Recognition of a bacterial DinB-like protein by a nanobody

A tryptophan sits in a loop of the target, a bacterial DinB-like domain-containing protein, next to a helix rich in acidic residues. The binder is a nanobody modelled against this surface. All structures and binding effects described here are computed, and none is measured.

Target sequence: MTPSAPEALPVLSRTPGTLDALLRGLGSGWTERREGPGTWSPREVVGHLLDAERVNWLPRLRAILHGDGVFPPFDRSAHLETYREWTLDDLLDAFAAERTRSLDELAGFRLSPADLERQGTHPEFGTVTAGQLLATWAVHDLDHLVQITRTMAGGSREAVGPWRAYLRVLENGDG

Starting nanobody: QVQLQESGGGLVQPGGSLRLSCAASGTTLSRKALGWYRQAPGKERELVASIYAKDFAIYAESVEGRFTISRDNVKNTLYLQMNSLKPEDTAMYYCRDYRSNSWGQGTQVTVSS

Predicted starting complex, target first:
């Protein structure tokens, strides 16, 4: 059963508070960790979430509902330059504000079950639906929370000593 | 406690200009995510403009190029400069602090000949 828009909303609405509670006030020893060269720190992941919030989710939904259904391309790494000098607090505040704006706009569409079946064209995946887009939006939040927590935990791999054997988040630190 | 007070509304002819102000107390506006919203009679409240850290701003399509959001950190005041006003801009205008979810009481803008 494909999740409906009402099922995605509770997750989407909680992500800003979850990020705030997890990250605000931590030192850079946690928030600037990387799993390796070319990967993102937790601060940069929040920047990615902010950029996607501005240019990905609702622009694509509008294309399905009011446009030709063709999704604009999304530069997954643009945030590294756009928000280079923003602090983590700046990014957390902006993301929360943008999510509020996004959810206000989403509610204003008053999507019906039929609207969720309407199709768009993803540049890589081809035909997709509005329902799939909304479900992906919520899961994308969760996927990046995993990335953030995995990156934070990984930087303490040596510090936890023998307990490393019990911590699933550290099992993939070799790869 | 965050308190917001709008001012600067009024009656203006089409093509005219107004500058709205939002004075804040109980917080500083520097770097905060803030917005201007408006509500026309019989319509839902809609976003007009938002401003973020580094004064990064976004605008509703209907006002882009005509309106400018800004803030003065010394006066602790958010502004909306409205140029080339149209009858469609007639509404009650509100400022909002996203973090505290605080709103002002609004200031009326009426554009008519």
């Amino acid at each position: 059963m494909t999740p409906s828009a009402p099922e995605a909303l509770p997750v989407l609405s909680r992500t800003p508070g979850t990020l705030d509670a997890l990250l605000r006030g931590l030192g850079s020893g946690w928030t600037e960790r990387r799993e390796g060269p070319g990967t993102w720190s937790p601060r940069e992941v929040v920047g990615h979430l902010l950029d996607a919030e501005r240019v990905n989710w609702l622009p694509r939904l509008r294309a399905i509902l009011h446009g030709d259904g063709v999704f604009p391309p999304f530069d997954r790494s643009a945030h590294l330059e756009t928000y280079r000098e923003w602090t983590l607090d700046d990014l957390l505040d902006a993301f929360a504000a943008e999510r509020t704006r996004s959810l206000d706009e989403l509610a204003g569409f008053r999507l019906s079950p039929a609207d969720l079946e309407r199709q768009g064209t993803h540049p890589e995946f081809g035909t997709v639906t509005a329902g799939q887009l909304l479900a992906t939006w919520a899961v994308h939040d969760l996927d990046h929370l995993v990335q953030i927590t995995r990156t934070m935990a990984g930087g303490s791999r040596e510090a936890v000593g023998p307990w490393r054997a019990y911590l699933r988040v550290l099992e993939n630190g070799d790869g | 406690q965050v308190q917001l007070q709008e001012s600067g509304g009024g009656l203006v002819q089409p093509g005219g200009s107004l500058r709205l102000s939002c004075a804040a107390s109980g917080t500083t506006l520097s770097r905060k995510a803030l917005g201007w919203y408006r509500q026309a009679p019989g319509k839902e409240r809609e976003l007009v403009a938002s401003i973020y850290a580094k004064d990064f701003a976004i605008y509703a399509e209907s006002v882009e190029g005509r309106f400018t959001i800004s803030r003065d950190n010394v006066k602790n005041t958010l502004y909306l400069q409205m140029n080339s006003l149209k009858p469609e801009d007639t509404a009650m205008y509100y400022c909002r602090d996203y973090r505290s979810n605080s709103w002002g009481q609004g200031t009326q803008v009426t554009v008519s000949s």

Residues are numbered sequentially along each chain, without an antibody numbering scheme. At the outset, the binder's A53, K54 and F56, all in CDR2, lie against that tryptophan, W86. The binder's Y52, I58 and Y98 meet the target helix between A94 and R101, and several salt bridges surround them. Each step makes one or two swaps in the working design, the best nanobody up to that point.

Step 1. Predicted affinity after F56D and Y98R stands far below that of the starting design. The binder's F56 rests on target R54 and W86, and Y98 in CDR3 covers target A97. With both rings replaced by charges, the variant has no reliable placement. Lost nonpolar packing is a likely cause, though the two swaps cannot be weighed separately.

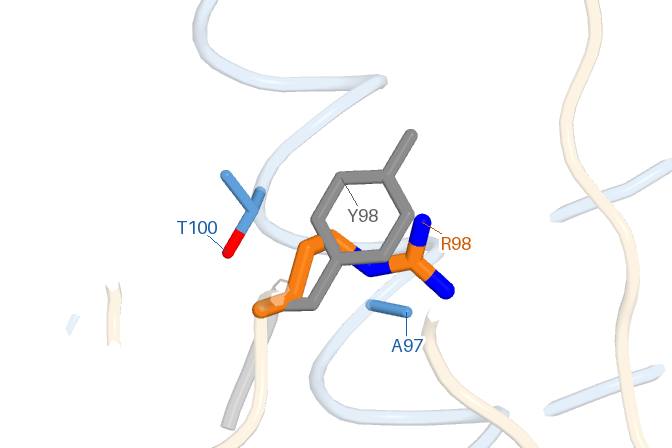
Y98R is overlaid on the earlier pose, with the old side chain gray, the new one orange, and target A97 and T100 blue. Here and below, any dashes link polar atoms that lie close in one sampled model; a bond that most other predictions lack is treated as absent in the text.

Step 2. In terms of binding the target, A33L with I58E is predicted to make the binder far inferior to the working design. A33 in CDR1 only grazes target D93 and A97, while I58 leans on target R101. No dependable complex emerges. Leucine may crowd the helix, and glutamate may be repelled by target E98 despite the arginine nearby.

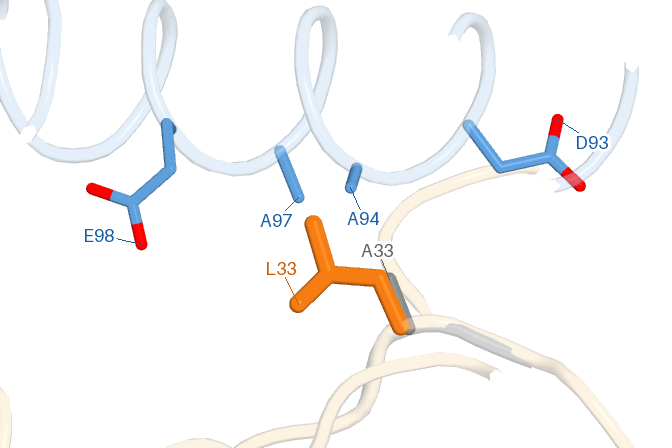
A33L is overlaid on the earlier pose beside target D93, A94, A97 and E98.

Step 3. Y52R with R99D, when compared with the working design, produces much looser computed binding. The binder's Y52 lies over target A94 and hydrogen-bonds to E98, and R99 in CDR3 pairs with target D20. Arginine might seem suited to an acidic helix, and aspartate to the neighboring target R24, but both swaps give up existing interactions, and the variant's position is uncertain.

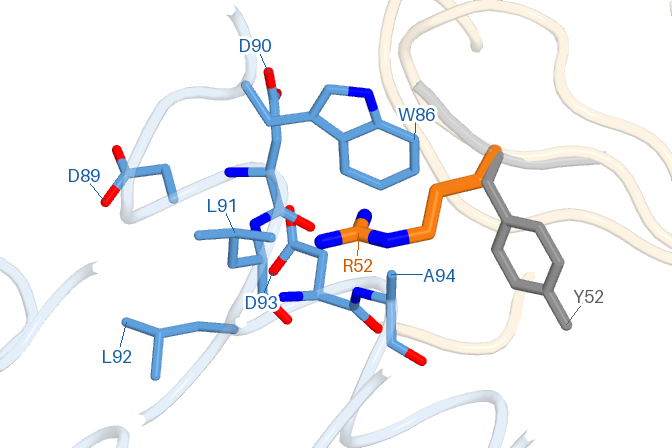
Y52R is overlaid on the earlier pose near target W86, D90, D93 and A94.

Step 4. Following R31K and I58Y, the nanobody is expected to bind far less tightly. R31 in CDR1 forms a salt bridge with target D90, and lysine keeps the necessary charge. Tyrosine may be too bulky where I58 meets target R101, but the new contacts are too uncertain to single out either swap.

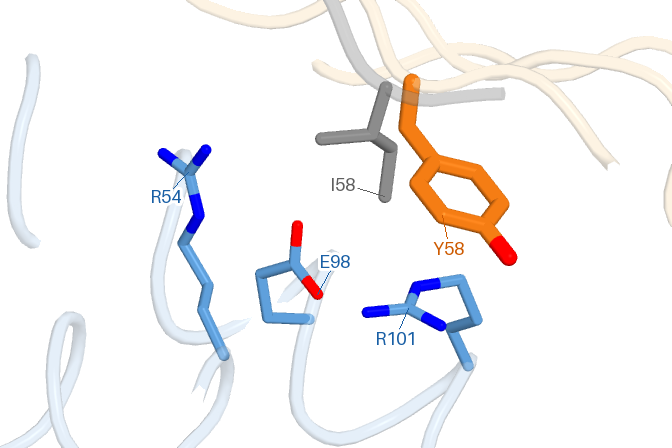
I58Y is shown with target R54, E98 and R101.

Step 5. Modelled affinity after Y98E stands below that of the working design. The ring that covers target A97 is gone, and the binder has no well-defined position. A carboxylate is probably a poor partner for an alanine methyl group, especially on an already acidic helix.

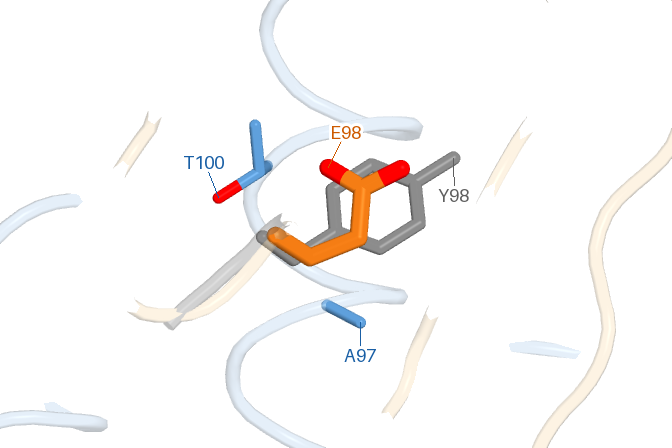
Y98E is overlaid on the earlier pose beside target A97 and T100.

Step 6. For binding the target, I58Q with Y98I is predicted to leave the binder inferior to the working design. The original side chains lie against target R101 and A97 respectively, and their replacements cannot be placed reliably. Isoleucine keeps position 98 nonpolar but may lack the ring's reach, although the glutamine could equally be responsible.

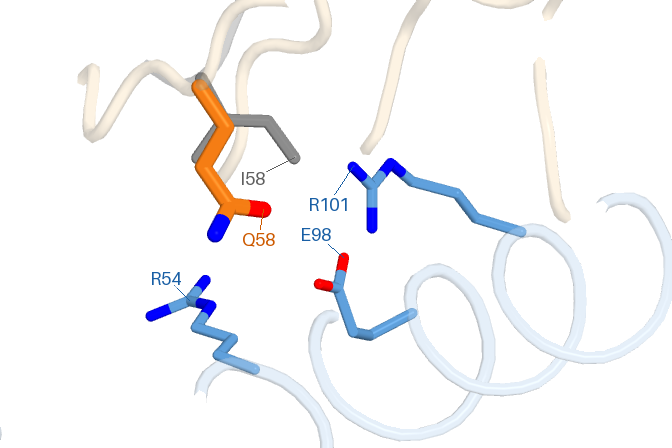
I58Q is shown with target R54, E98 and R101.

Step 7. A53P with I58S, when compared with the working design, produces tighter predicted binding, and both swaps are carried forward. P53 keeps the alanine's contacts with target W86 and D90, and may stiffen CDR2. S58 exchanges packing on target R101 for hydrogen bonds to both E98 and R101, a role suited to a hydroxyl, which can donate and accept.

The binder also shifts. Its L47 now meets target A97, its K54 forms a salt bridge with target E85, and its E61 approaches the like-charged target E105. The bridges from binder E44 and R99 to target R110 and D20 are lost. The gain belongs to the pair of swaps together.

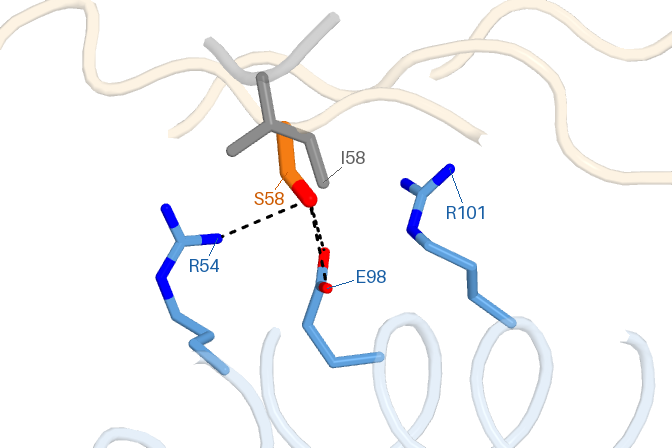
I58S is shown with target R54, E98 and R101.

Step 8. Following P53S and S58N, the nanobody is expected to bind much less tightly than the new working design. No trustworthy arrangement is found. Serine gives up the rigid, nonpolar ring beside target W86, and asparagine, though polar, may be too long to reproduce the hydrogen bonds to target E98 and R101.

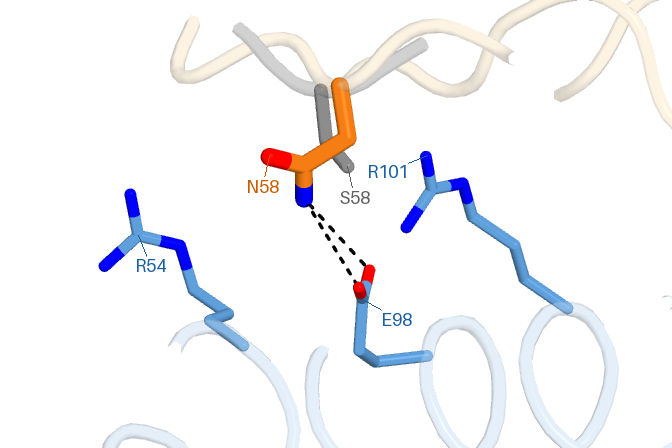
S58N is shown with target R54, E98 and R101.

Step 9. Computed affinity after Y52I and S58G stands below that of the working design. I52 still touches target W86, A94 and E98 but cannot make the tyrosine's hydrogen bond, and G58 has no lasting contact. The binder's K54 trades its bridge to target E85 for packing on W86, while its L47 and R99 lose target A97 and D90 respectively. The two hydroxyls appear to supply something that packing alone does not.

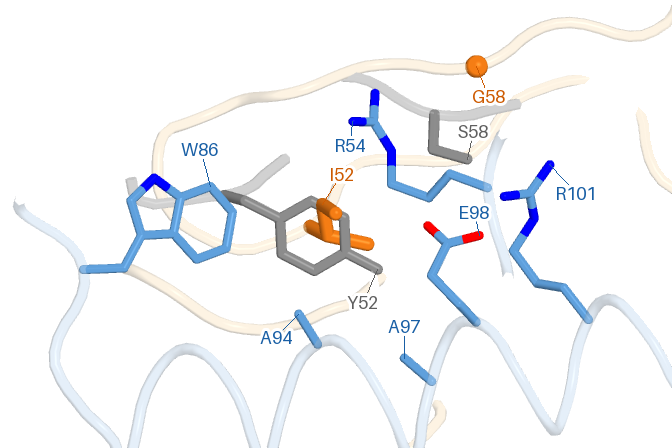
Y52I and S58G are shown with target R54, W86, A94, A97, E98 and R101.

Step 10. In terms of predicted binding, Y52H makes the binder far inferior to the working design. Tyrosine spans target W86, A94 and E98, whereas the histidine variant finds no convincing position. The smaller, more polar ring probably cannot both cover this surface and reach E98.

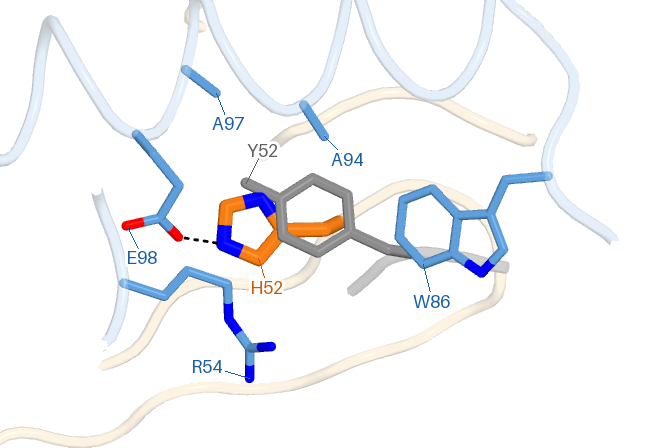
Y52H is shown with target R54, W86, A94, A97 and E98.

Step 11. Y98W in the binder, when compared with the working design, produces much looser modelled binding. The tyrosine's contact with target A97 gives way to an uncertain complex. Aromatic character alone seems insufficient, and together with step 5 this suggests that both shape and chemistry matter here.

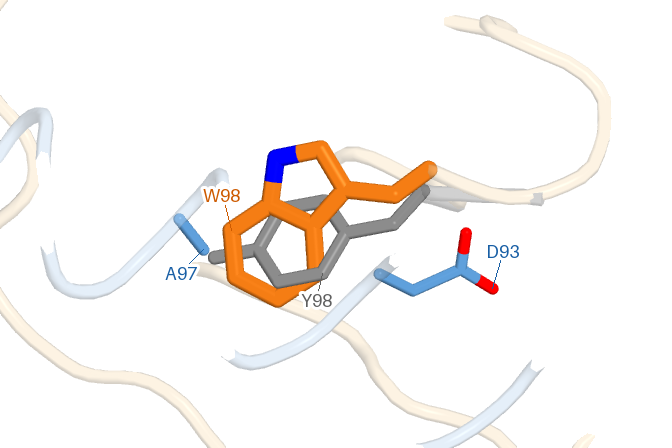
Y98W is overlaid on the earlier pose beside target D93 and A97.

Step 12. Following S58A and Y59S, the nanobody is predicted to bind far less tightly. Alanine removes the hydroxyl that links target E98 and R101. Y59 in CDR2 only brushes R101, but it may support the binder's own loop. With no reliable structure for the complex, either loss could be the cause.

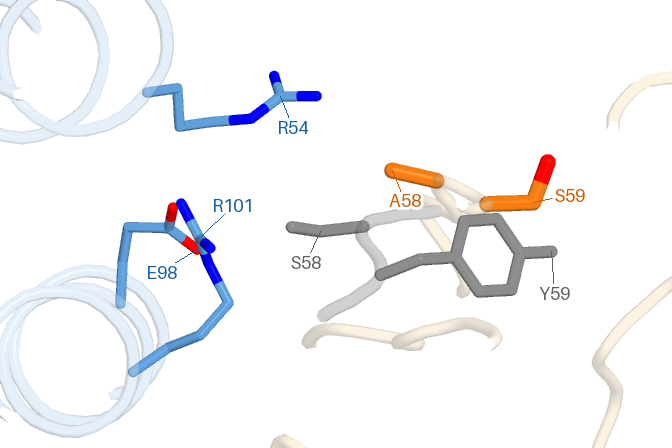
S58A and Y59S are shown with target R54, E98 and R101.

Step 13. Predicted affinity after Y52T and F56L stands far below that of the working design. Both original rings touch target W86, with Y52 also reaching E98 and F56 reaching R54. The variant cannot be positioned with confidence, perhaps because two smaller side chains leave the tryptophan poorly covered.

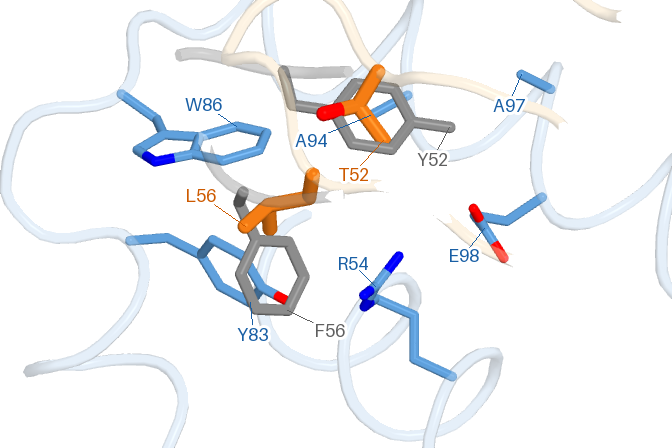
Y52T and F56L are shown with target R54, Y83, W86, A94, A97 and E98.

Step 14. For binding the target, P53F with Y59K is expected to make the binder far inferior to the working design. The new contacts are unresolved. Phenylalanine may overfill the space where proline meets target W86 and D90, and lysine puts a positive charge at a position close to target R101.

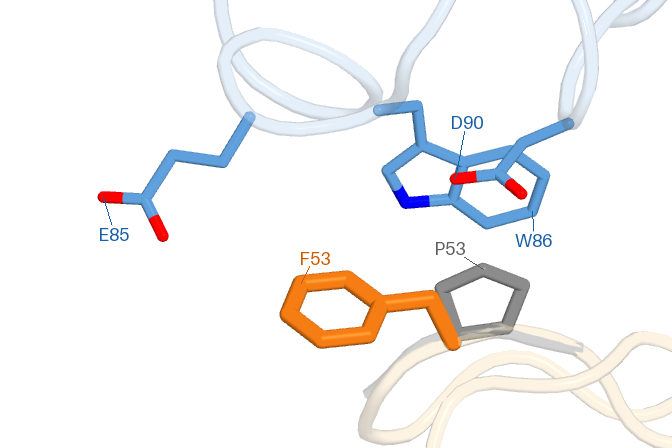
P53F is overlaid on the earlier pose beside target E85, W86 and D90.

Step 15. F56D alone, when compared with the working design, produces much looser computed binding. Aspartate could in principle pair with target R54, yet no dependable complex appears. The nonpolar contact with target R54 and W86 seems to matter more than a matching charge, so this swap could account for much of the loss in step 1.

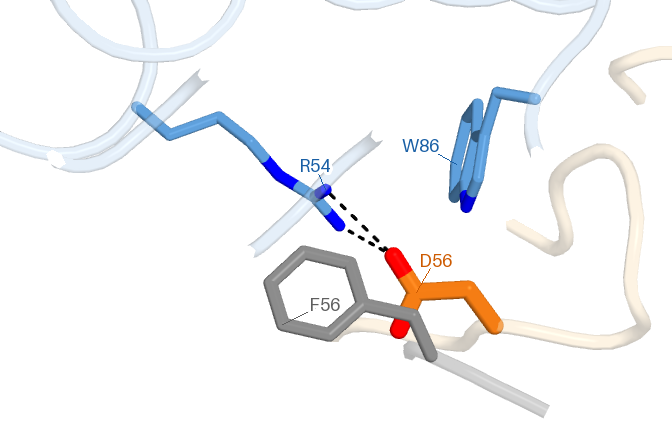
F56D is shown with target R54 and W86.

Step 16. Following F56M, the nanobody is predicted to bind more tightly, and the swap is kept. M56 retains the contacts with target R54 and W86 and adds one with Y83. The position evidently does not require a ring. Methionine's flexible, nonpolar chain probably follows the target loop more closely than rigid phenylalanine does.

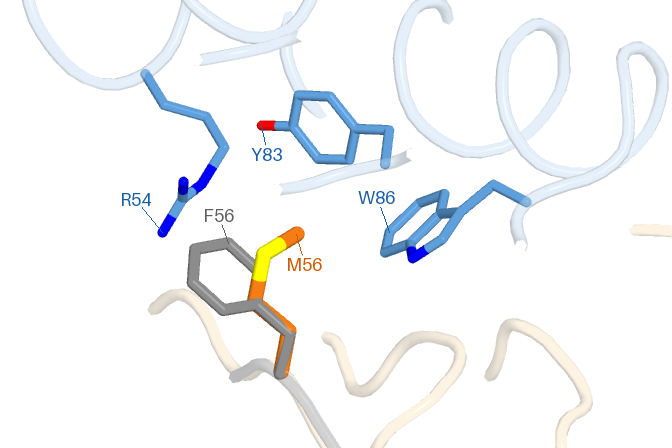
F56M is shown with target R54, Y83 and W86.

Step 17. Modelled affinity after R31D and A33S stands above that of the working design, and both CDR1 swaps are kept. R31 gives up a salt bridge to target D90 and a hydrogen bond to the backbone of E85, while A33 gives up a marginal touch on target D93. Neither new residue makes a lasting contact with the target, so the contacts do not explain the gain.

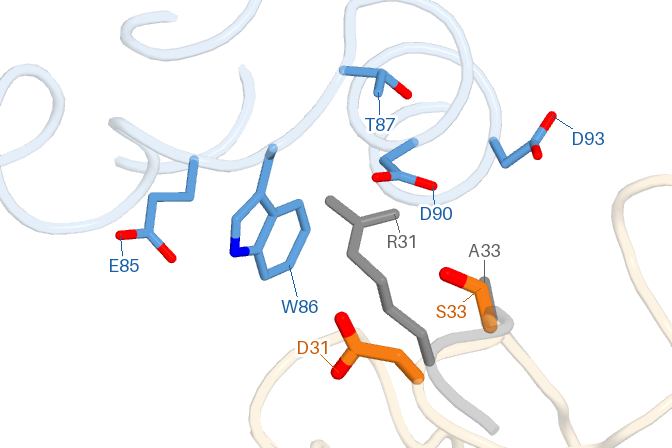
R31D and A33S are shown with target E85, W86, T87, D90 and D93.

The best design overall carries R31D, A33S, A53P, F56M and I58S. Its predicted binding is far better than that of the starting nanobody, and its interface is modelled with confidence.

Final nanobody: QVQLQESGGGLVQPGGSLRLSCAASGTTLSDKSLGWYRQAPGKERELVASIYPKDMASYAESVEGRFTISRDNVKNTLYLQMNSLKPEDTAMYYCRDYRSNSWGQGTQVTVSS

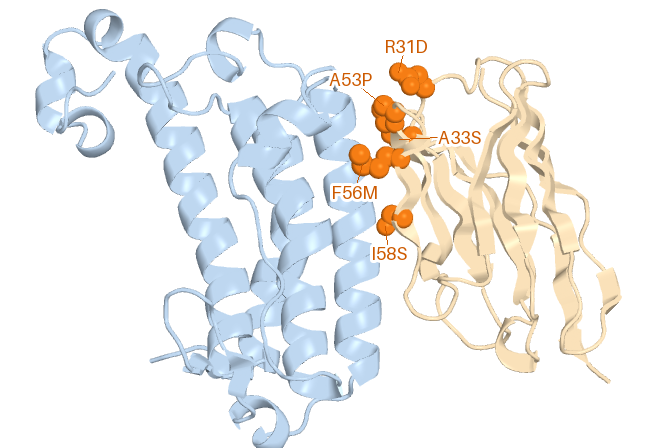
The whole final complex is shown with the target pale blue, the binder pale orange, and side chains that differ from the start as orange spheres.

Against this target, the predictions favor a CDR2 that packs around W86 and hydrogen-bonds to the adjoining helix. That means tyrosine at 52 for both packing and a bond to target E98, compact proline at 53, flexible and nonpolar methionine at 56, and a small hydroxyl at 58 for target E98 and R101. The evidence for 53 and 58 comes only from paired swaps. In CDR3, tyrosine at 98 is favored over the target's D93 and A97, and framework L47 also meets A97.

Salt bridges complete the final model, although none is tested in isolation: binder K54 pairs with target E85, binder E61 with target R62, and binder R99 with target D89, D90 and D93. The bridge from position 31 appears dispensable. The predictions argue most directly against acidic side chains at 56 or 98, histidine at 52 and tryptophan at 98, and more tentatively against added bulk at 33, 53 or 58.